The starting design is a minibinder of four helices, set against a DUF541 domain-containing protein from Solobacterium.

Target: MNNEVKVIDNQLVLSEQAKQILKEMRDFEITKQEMENKFKEVKLAVQKAMIENEVKSCDSEYVKITYVAPTQRVSVDTAKMKEEGIYDLYTKTSEVKASVRFTYK

Starting binder: SELQRRLEAFKLLFGYELSDEADEFFDEILENFERAARRIIKALKRLGFSKSEIRDILEDYFGGSDSDLSRLAFEIFSRVLEEQ

Here is the predicted structure of the unmutated complex.
């Protein structure tokens, strides 16, 4: 029996081991997000340099860096479809498995 | 290996911009990710999850992400798990 999560008085009670996992996951996600932000900054700097020097690609032994020009994305304006009363004509139903959402603080 | 290739590609991108500090930064990334992996996997084992169950958990956790760092982290977590 899993003793890490219990329900007492309609509230979840987490074991110290379960709390430790959540803490370690939070610490990992914070570190990863910092690295993601820095990686984005490097990509933007490379993009700017390539545009300013009119270089379309840089190919090396371990990486190829290619400038990808901006594009437009077409998506469905679901809010307007609902406002006009046509949203329900184009929906379908599929199963979404149960899940639990974690929000790290 | 694929981990080595991805690490070298990551260092190459940073090296063009931060060459003098790039190796130290990458070493800190790898050390932090490996440390997190060891702690999280140890905690999952203490909760009673088997090696194969932990492998499934990692695949679910990282499988929805397309970022290079998420793939790197998955490779590091997977390596740590298989060393157990």
């Amino acid at each position: 029996m899993n003793n890490e999560v219990k329900v007492i008085d309609n509230q979840l009670v987490l074991s110290e081991q379960a709390k430790q996992i959540l803490k370690e996951m939070r610490d990992f996600e914070i570190t990863k997000q910092e690295m993601e932000n820095k990686f984005k900054e490097v990509k933007l700097a490379v993009q700017k340099a390539m545009i300013e020097n009119e270089v379309k690609s840089c190919d090396s032994e371990y990486v190829k860096i290619t400038y990808v020009a901006p594009t437009q994305r077409v998506s469905v304006d679901t809010a307007k479809m609902k406002e006009e009363g046509i949203y329900d004509l184009y929906t379908k139903t599929s199963e979404v498995k149960a899940s639990v959402r974690f929000t790290y603080k | 290996s694929e981990l080595q290739r991805r690490l070298e590609a990551f260092k190459l991108l940073f090296g063009y911009e931060l060459s003098d500090e790039a190796d130290e930064f990458f070493d800190e990334i790898l050390e932090n990710f490996e440390r997190a992996a060891r702690r999280i996997i140890k905690a999952l084992k203490r909760l009673g999850f088997s090696k194969s169950e932990i492998r499934d958990i990692l695949e679910d956790y990282f499988g929805g992400s397309d970022s290079d760092l998420s793939r790197l982290a998955f490779e590091i977590f997977s390596r740590v798990l298989e060393e157990q």

Binder helix 2 lies along the target helix bearing I21, M25, F28 and M35, flanked by helices 3 and 4. Binder helix 1 reaches target F39 and V42, and the stretch carrying Y62, V63 and I65. All structures and binding outcomes here are computed from predicted complexes, not measured. Each mutant edits the binder and is compared with the parent sequence, the best design so far.

## Mutant 1

Problem: Assume I40->R is introduced. Is binding predicted to drop?

Solution: Yes, it is predicted to drop. In helix 2, I40 rests against target E24 and M25, and the mutant has no reliable placement. Arginine could pair with glutamate, but probably replaces the nonpolar contact poorly.

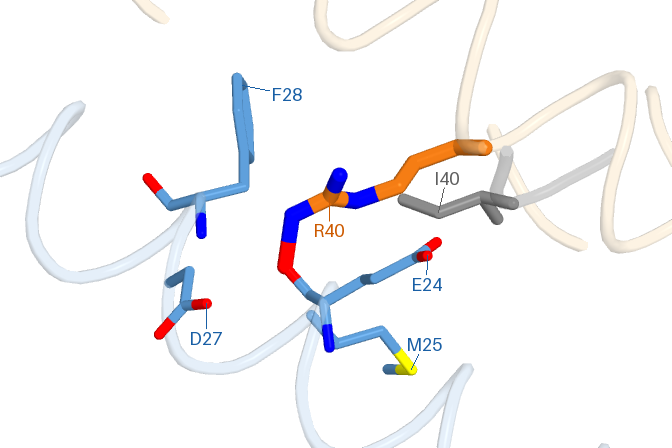
I40->R near target E24, M25 and F28, with the old side chain gray, the new one orange and target residues blue. In every panel, a dashed line is a polar contact in that particular model; the text counts only contacts that most of the models share.

## Mutant 2

Problem: What happens to binding with E8->D, A9->V and A36->L?

Solution: It probably deteriorates. In helix 1, E8 meets target Y62 and A9 grazes Y62 and V63; in helix 2, A36 faces target F28. Leucine might crowd F28, but the new pose is uncertain and no edit is isolated.

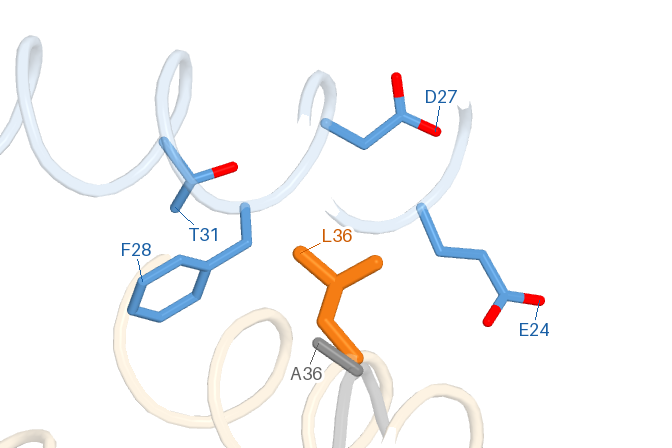
A36->L near target E24, F28 and T31.

## Mutant 3

Problem: Does L69->V undermine what the parent sequence does well?

Solution: No, it is predicted to build on it. Valine keeps this helix 4 position against target M35 and E36. Binder F26 gains target M35 and binder F33 gains T31, while binder L44 loses I21. The shorter side chain may let helix 2 settle closer. This becomes the parent sequence.

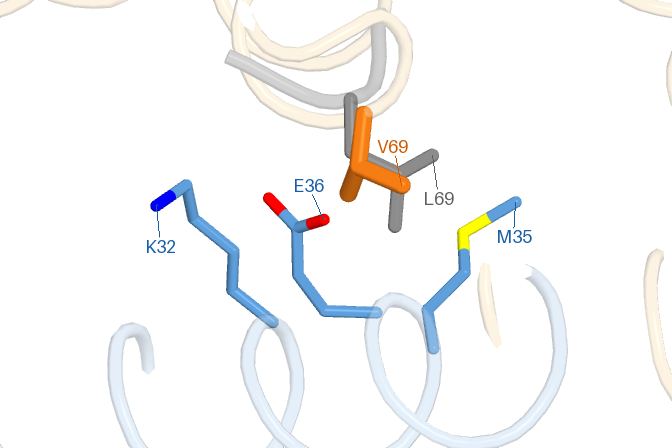
L69->V near target K32, M35 and E36.

## Mutant 4

Problem: Do F33->L and L47->N represent an improvement?

Solution: No, a predicted regression. In helix 2, F33 spans target F28, T31, K32 and M35, while L47 meets Q17 and I21. The mutant cannot be placed with confidence. Losing the broad ring or making position 47 polar could each weaken the fit.

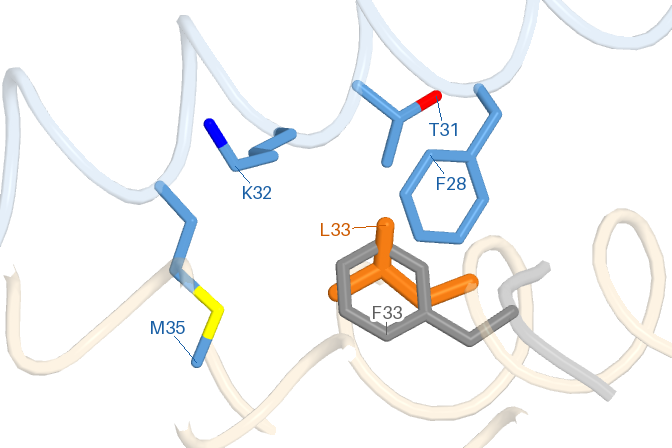
F33->L near target F28, T31, K32 and M35.

## Mutant 5

Problem: What do Y61->F and D68->E do to binding?

Solution: They are predicted to impair it. Y61 in helix 3 touches target M25 and hydrogen-bonds to E29; D68 in helix 4 lies against target F39. Phenylalanine lacks the hydroxyl for that bond, a plausible cost, though the pose is unreliable and the longer glutamate may contribute.

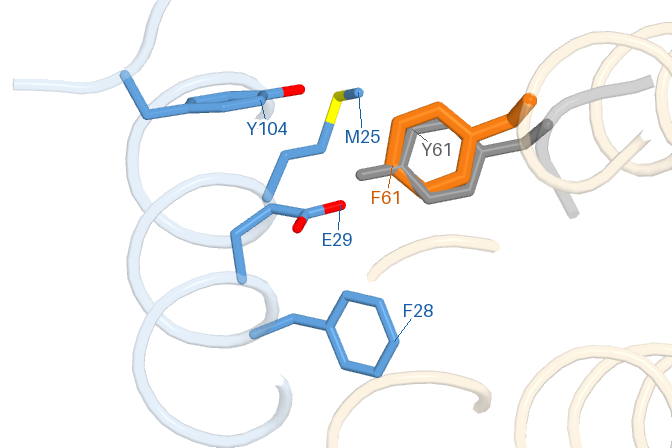
Y61->F near target M25, F28 and E29.

## Mutant 6

Problem: Do A9->Y, V69->D and S70->N leave the target bound more firmly?

Solution: No, far less firmly in the prediction. Binder A9 touches target V63, V69 meets M35 and E36, and S70 in helix 4 hydrogen-bonds to K32. No dependable pose emerges. Aspartate beside E36 could repel it, and the larger residues at 9 and 70 may not fit.

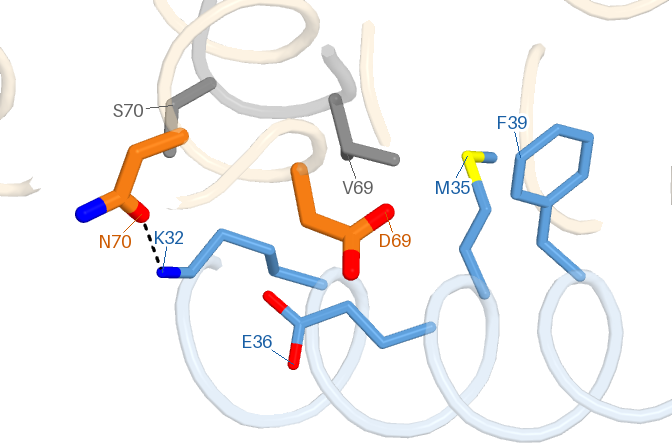
V69->D and S70->N near target K32, M35 and E36.

## Mutant 7

Problem: Assume I29->Y and V69->F are introduced. Is binding predicted to drop?

Solution: Yes, a drop is predicted. I29 in helix 2 contacts target T31 and M35, and V69 meets M35 from helix 4. Adding rings at both may crowd that methionine, but the uncertain pose cannot confirm this.

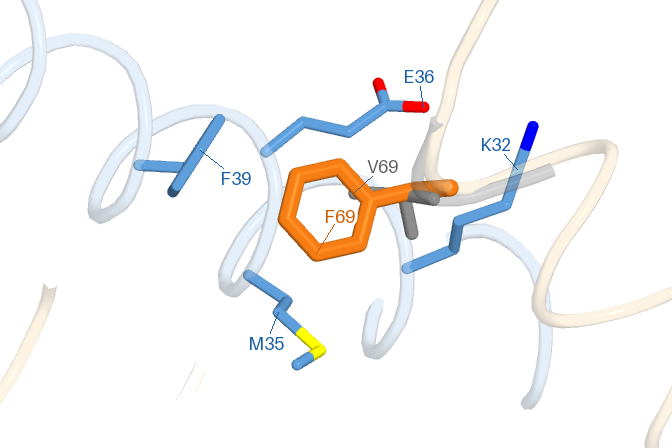
V69->F near target M35, E36 and F39.

## Mutant 8

Problem: What happens to binding with I40->M and F77->I?

Solution: It probably deteriorates. Binder I40 sits against target E24 and M25, and F77 in helix 4 against F28. Both replacements are nonpolar, yet the complex is poorly defined, suggesting that shape matters at one or both positions.

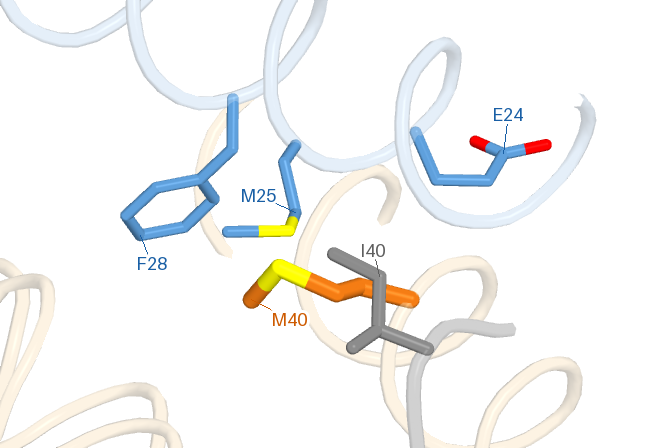
I40->M near target E24, M25 and F28.

## Mutant 9

Problem: Do E8->M and E17->L undermine the parent sequence?

Solution: No, they are predicted to build on it. In helix 1, M8 keeps the contact with target Y62. E17 has no steady partner, whereas L17 reaches target V42, A45 and V46, a nonpolar patch that plausibly suits leucine. Binder L12 also gains Y62, and F14 gains F39. Both edits carry forward.

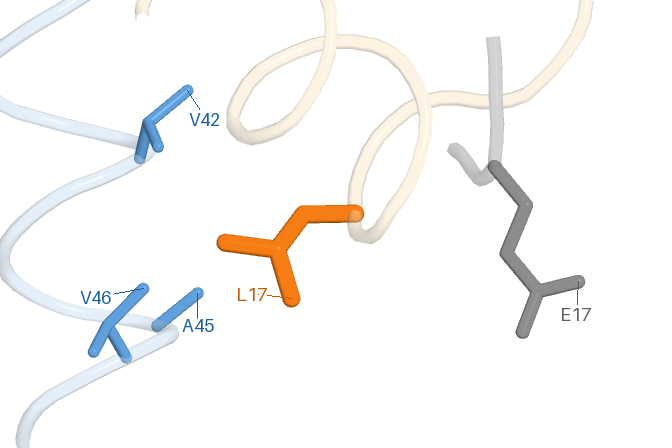
E17->L near target V42, A45 and V46, with the old binder laid onto the new pose.

## Mutant 10

Problem: Do A9->R and F77->L represent an improvement?

Solution: No, a large predicted regression. Binder A9 nestles against target Y62 and V63, and F77 against F28. Arginine may be too bulky, and leucine gives up an aromatic contact. Without a trustworthy pose, both remain guesses.

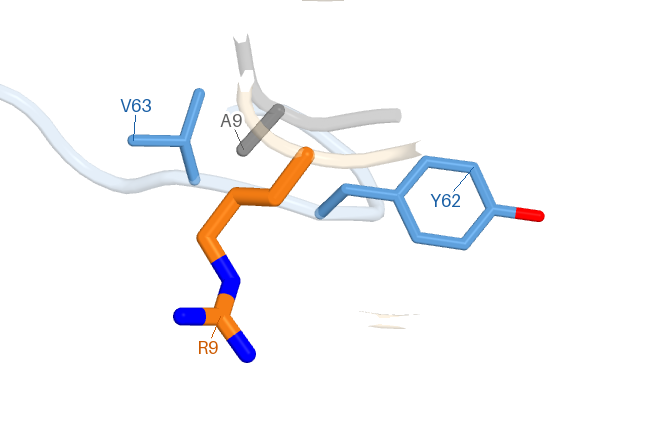
A9->R near target Y62 and V63.

## Mutant 11

Problem: What do Y16->F, L18->G and I29->F do to binding?

Solution: They are predicted to enhance it greatly. In helix 1, Y16 has no steady contact, but F16 meets target A45, V46, A49 and I65; shedding the hydroxyl probably suits this nonpolar surface. In the following loop, G18 gives up leucine's contacts with target K38 and V42, while binder L17 gains K38 and E41. F29 keeps target T31 and M35 and adds E34. The edits share the credit, and all enter the parent sequence.

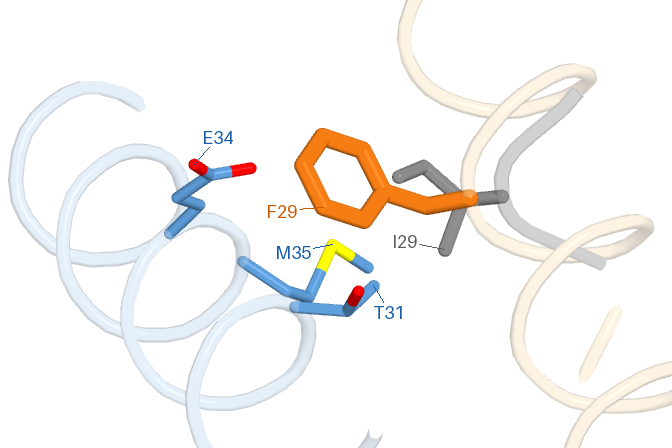
I29->F near target T31, E34 and M35.

## Mutant 12

Problem: Does V69->L leave the target bound more firmly?

Solution: No, far less firmly in the model. Valine contacts target M35, E36 and F39; leucine trades F39 for K32. Despite gains elsewhere, binder F10 loses M35 and D68 loses F39. The longer side chain seems to disturb its neighbours, consistent with mutant 3.

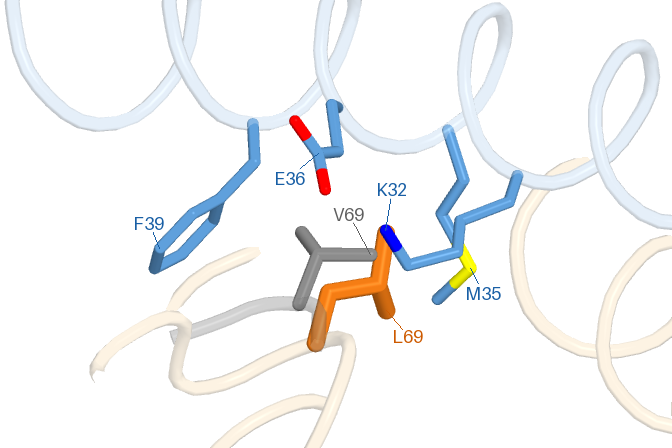
V69->L near target K32, M35, E36 and F39.

## Mutant 13

Problem: Assume F14->Y, F29->Y and S70->P are introduced. Is binding predicted to drop?

Solution: Yes, sharply, by prediction. In helix 1, Y14 keeps target V42 but loses M35, K38 and F39. Y29 gains a hydrogen bond to target E34 and loses T31. P70 forfeits the bond to target K32. A hydroxyl at 14 probably suits its nonpolar surroundings poorly, and proline may distort helix 4, but the effects cannot be separated.

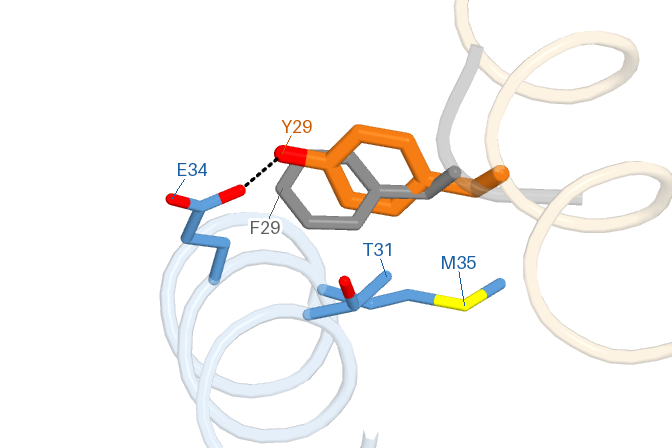
F29->Y near target T31, E34 and M35.

## Mutant 14

Problem: What happens to binding with V69->M?

Solution: It probably deteriorates a great deal. Methionine retains target M35, E36 and F39, yet binder F10 loses M35, F16 loses I65 and L17 loses K38. Its extra length may nudge helix 1 out of place.

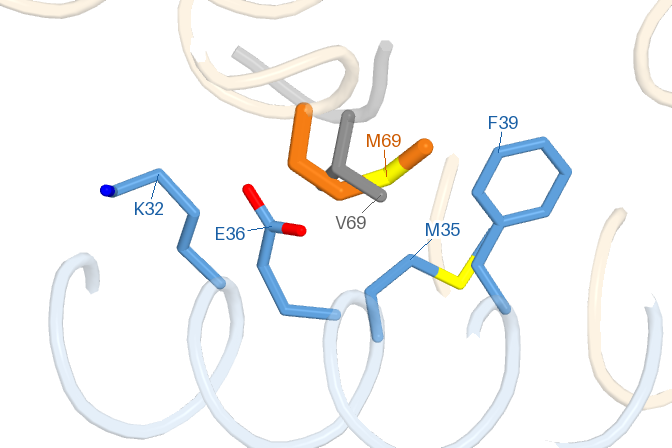
V69->M near target M35, E36 and F39.

## Mutant 15

Problem: Do L12->I and F25->I undermine the parent sequence?

Solution: No, they are predicted to build on it. In helix 1, L12 only brushes target S60 and V63, whereas I12 rests on Y62, and binder L13 gains target Y104. In helix 2, I25 loosens the contact with target K38, which binder L17 loses. A better helix 1 fit may outweigh those losses. Both edits are kept.

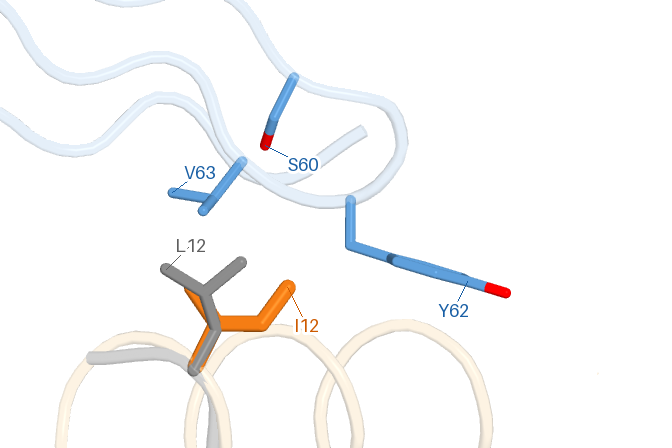
L12->I near target S60, Y62 and V63.

## Mutant 16

Problem: Do R5->F, N32->E and V69->M represent an improvement?

Solution: No, a large predicted regression. R5 in helix 1 touches target Y62 and hydrogen-bonds to the backbone of E61 and K105; phenylalanine keeps none of this. In helix 2, E32 meets target T31 more fully than asparagine does. M69 adds target K32, while binder F10 and L13 lose Y104. The lost bonds may matter, though V69->M alone is already costly in mutant 14.

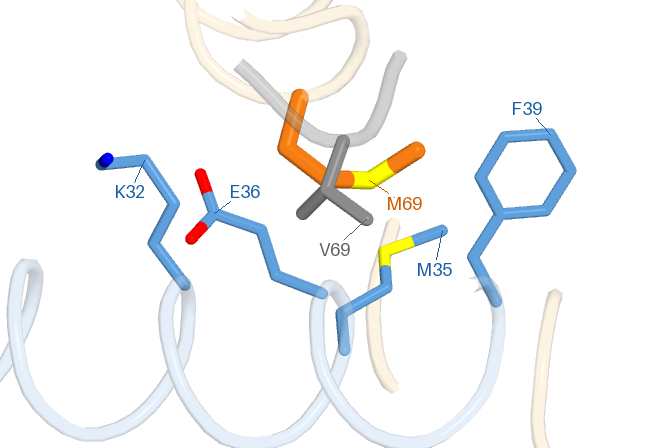
V69->M near target K32, M35, E36 and F39.

## What the target wants

The best design is mutant 15, predicted to bind far better than the start, with a confidently modelled interface. It carries E8->M, L12->I, Y16->F, E17->L, L18->G, F25->I, I29->F and L69->V.

Final binder: SELQRRLMAFKILFGFLGSDEADEIFDEFLENFERAARRIIKALKRLGFSKSEIRDILEDYFGGSDSDVSRLAFEIFSRVLEEQ

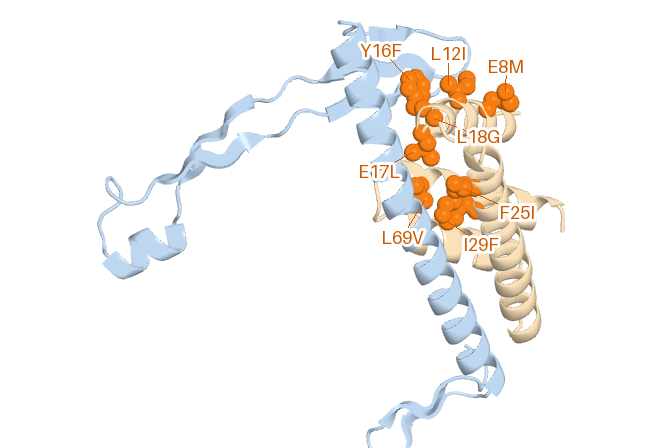
The final complex, with the target pale blue, the binder pale orange and side chains that differ from the start as orange spheres.

The predictions favor a largely nonpolar helix 1. Binder M8, a small A9 and I12 meet target Y62; F10, L13 and F14 gather around F39; and F16 and L17 cover the patch from V42 to A49. Along helix 2, they favor phenylalanines at 29 and 33 against target M35, and I40 and L47 toward M25 and I21. Binder A36 and F77 meet target F28. The retained hydrogen bonds include binder R5 to the target backbone, Y61 to E29 and S70 to K32.

The clearest preferences come from single edits: compact valine over leucine or methionine at 69, and isoleucine over arginine at 40. More tentatively, since these edits come in groups, the predictions favor avoiding bulk at 9 and 36, tyrosine at 14 and 29, loss of the rings at 33 and 77, and removal of those hydrogen bonds.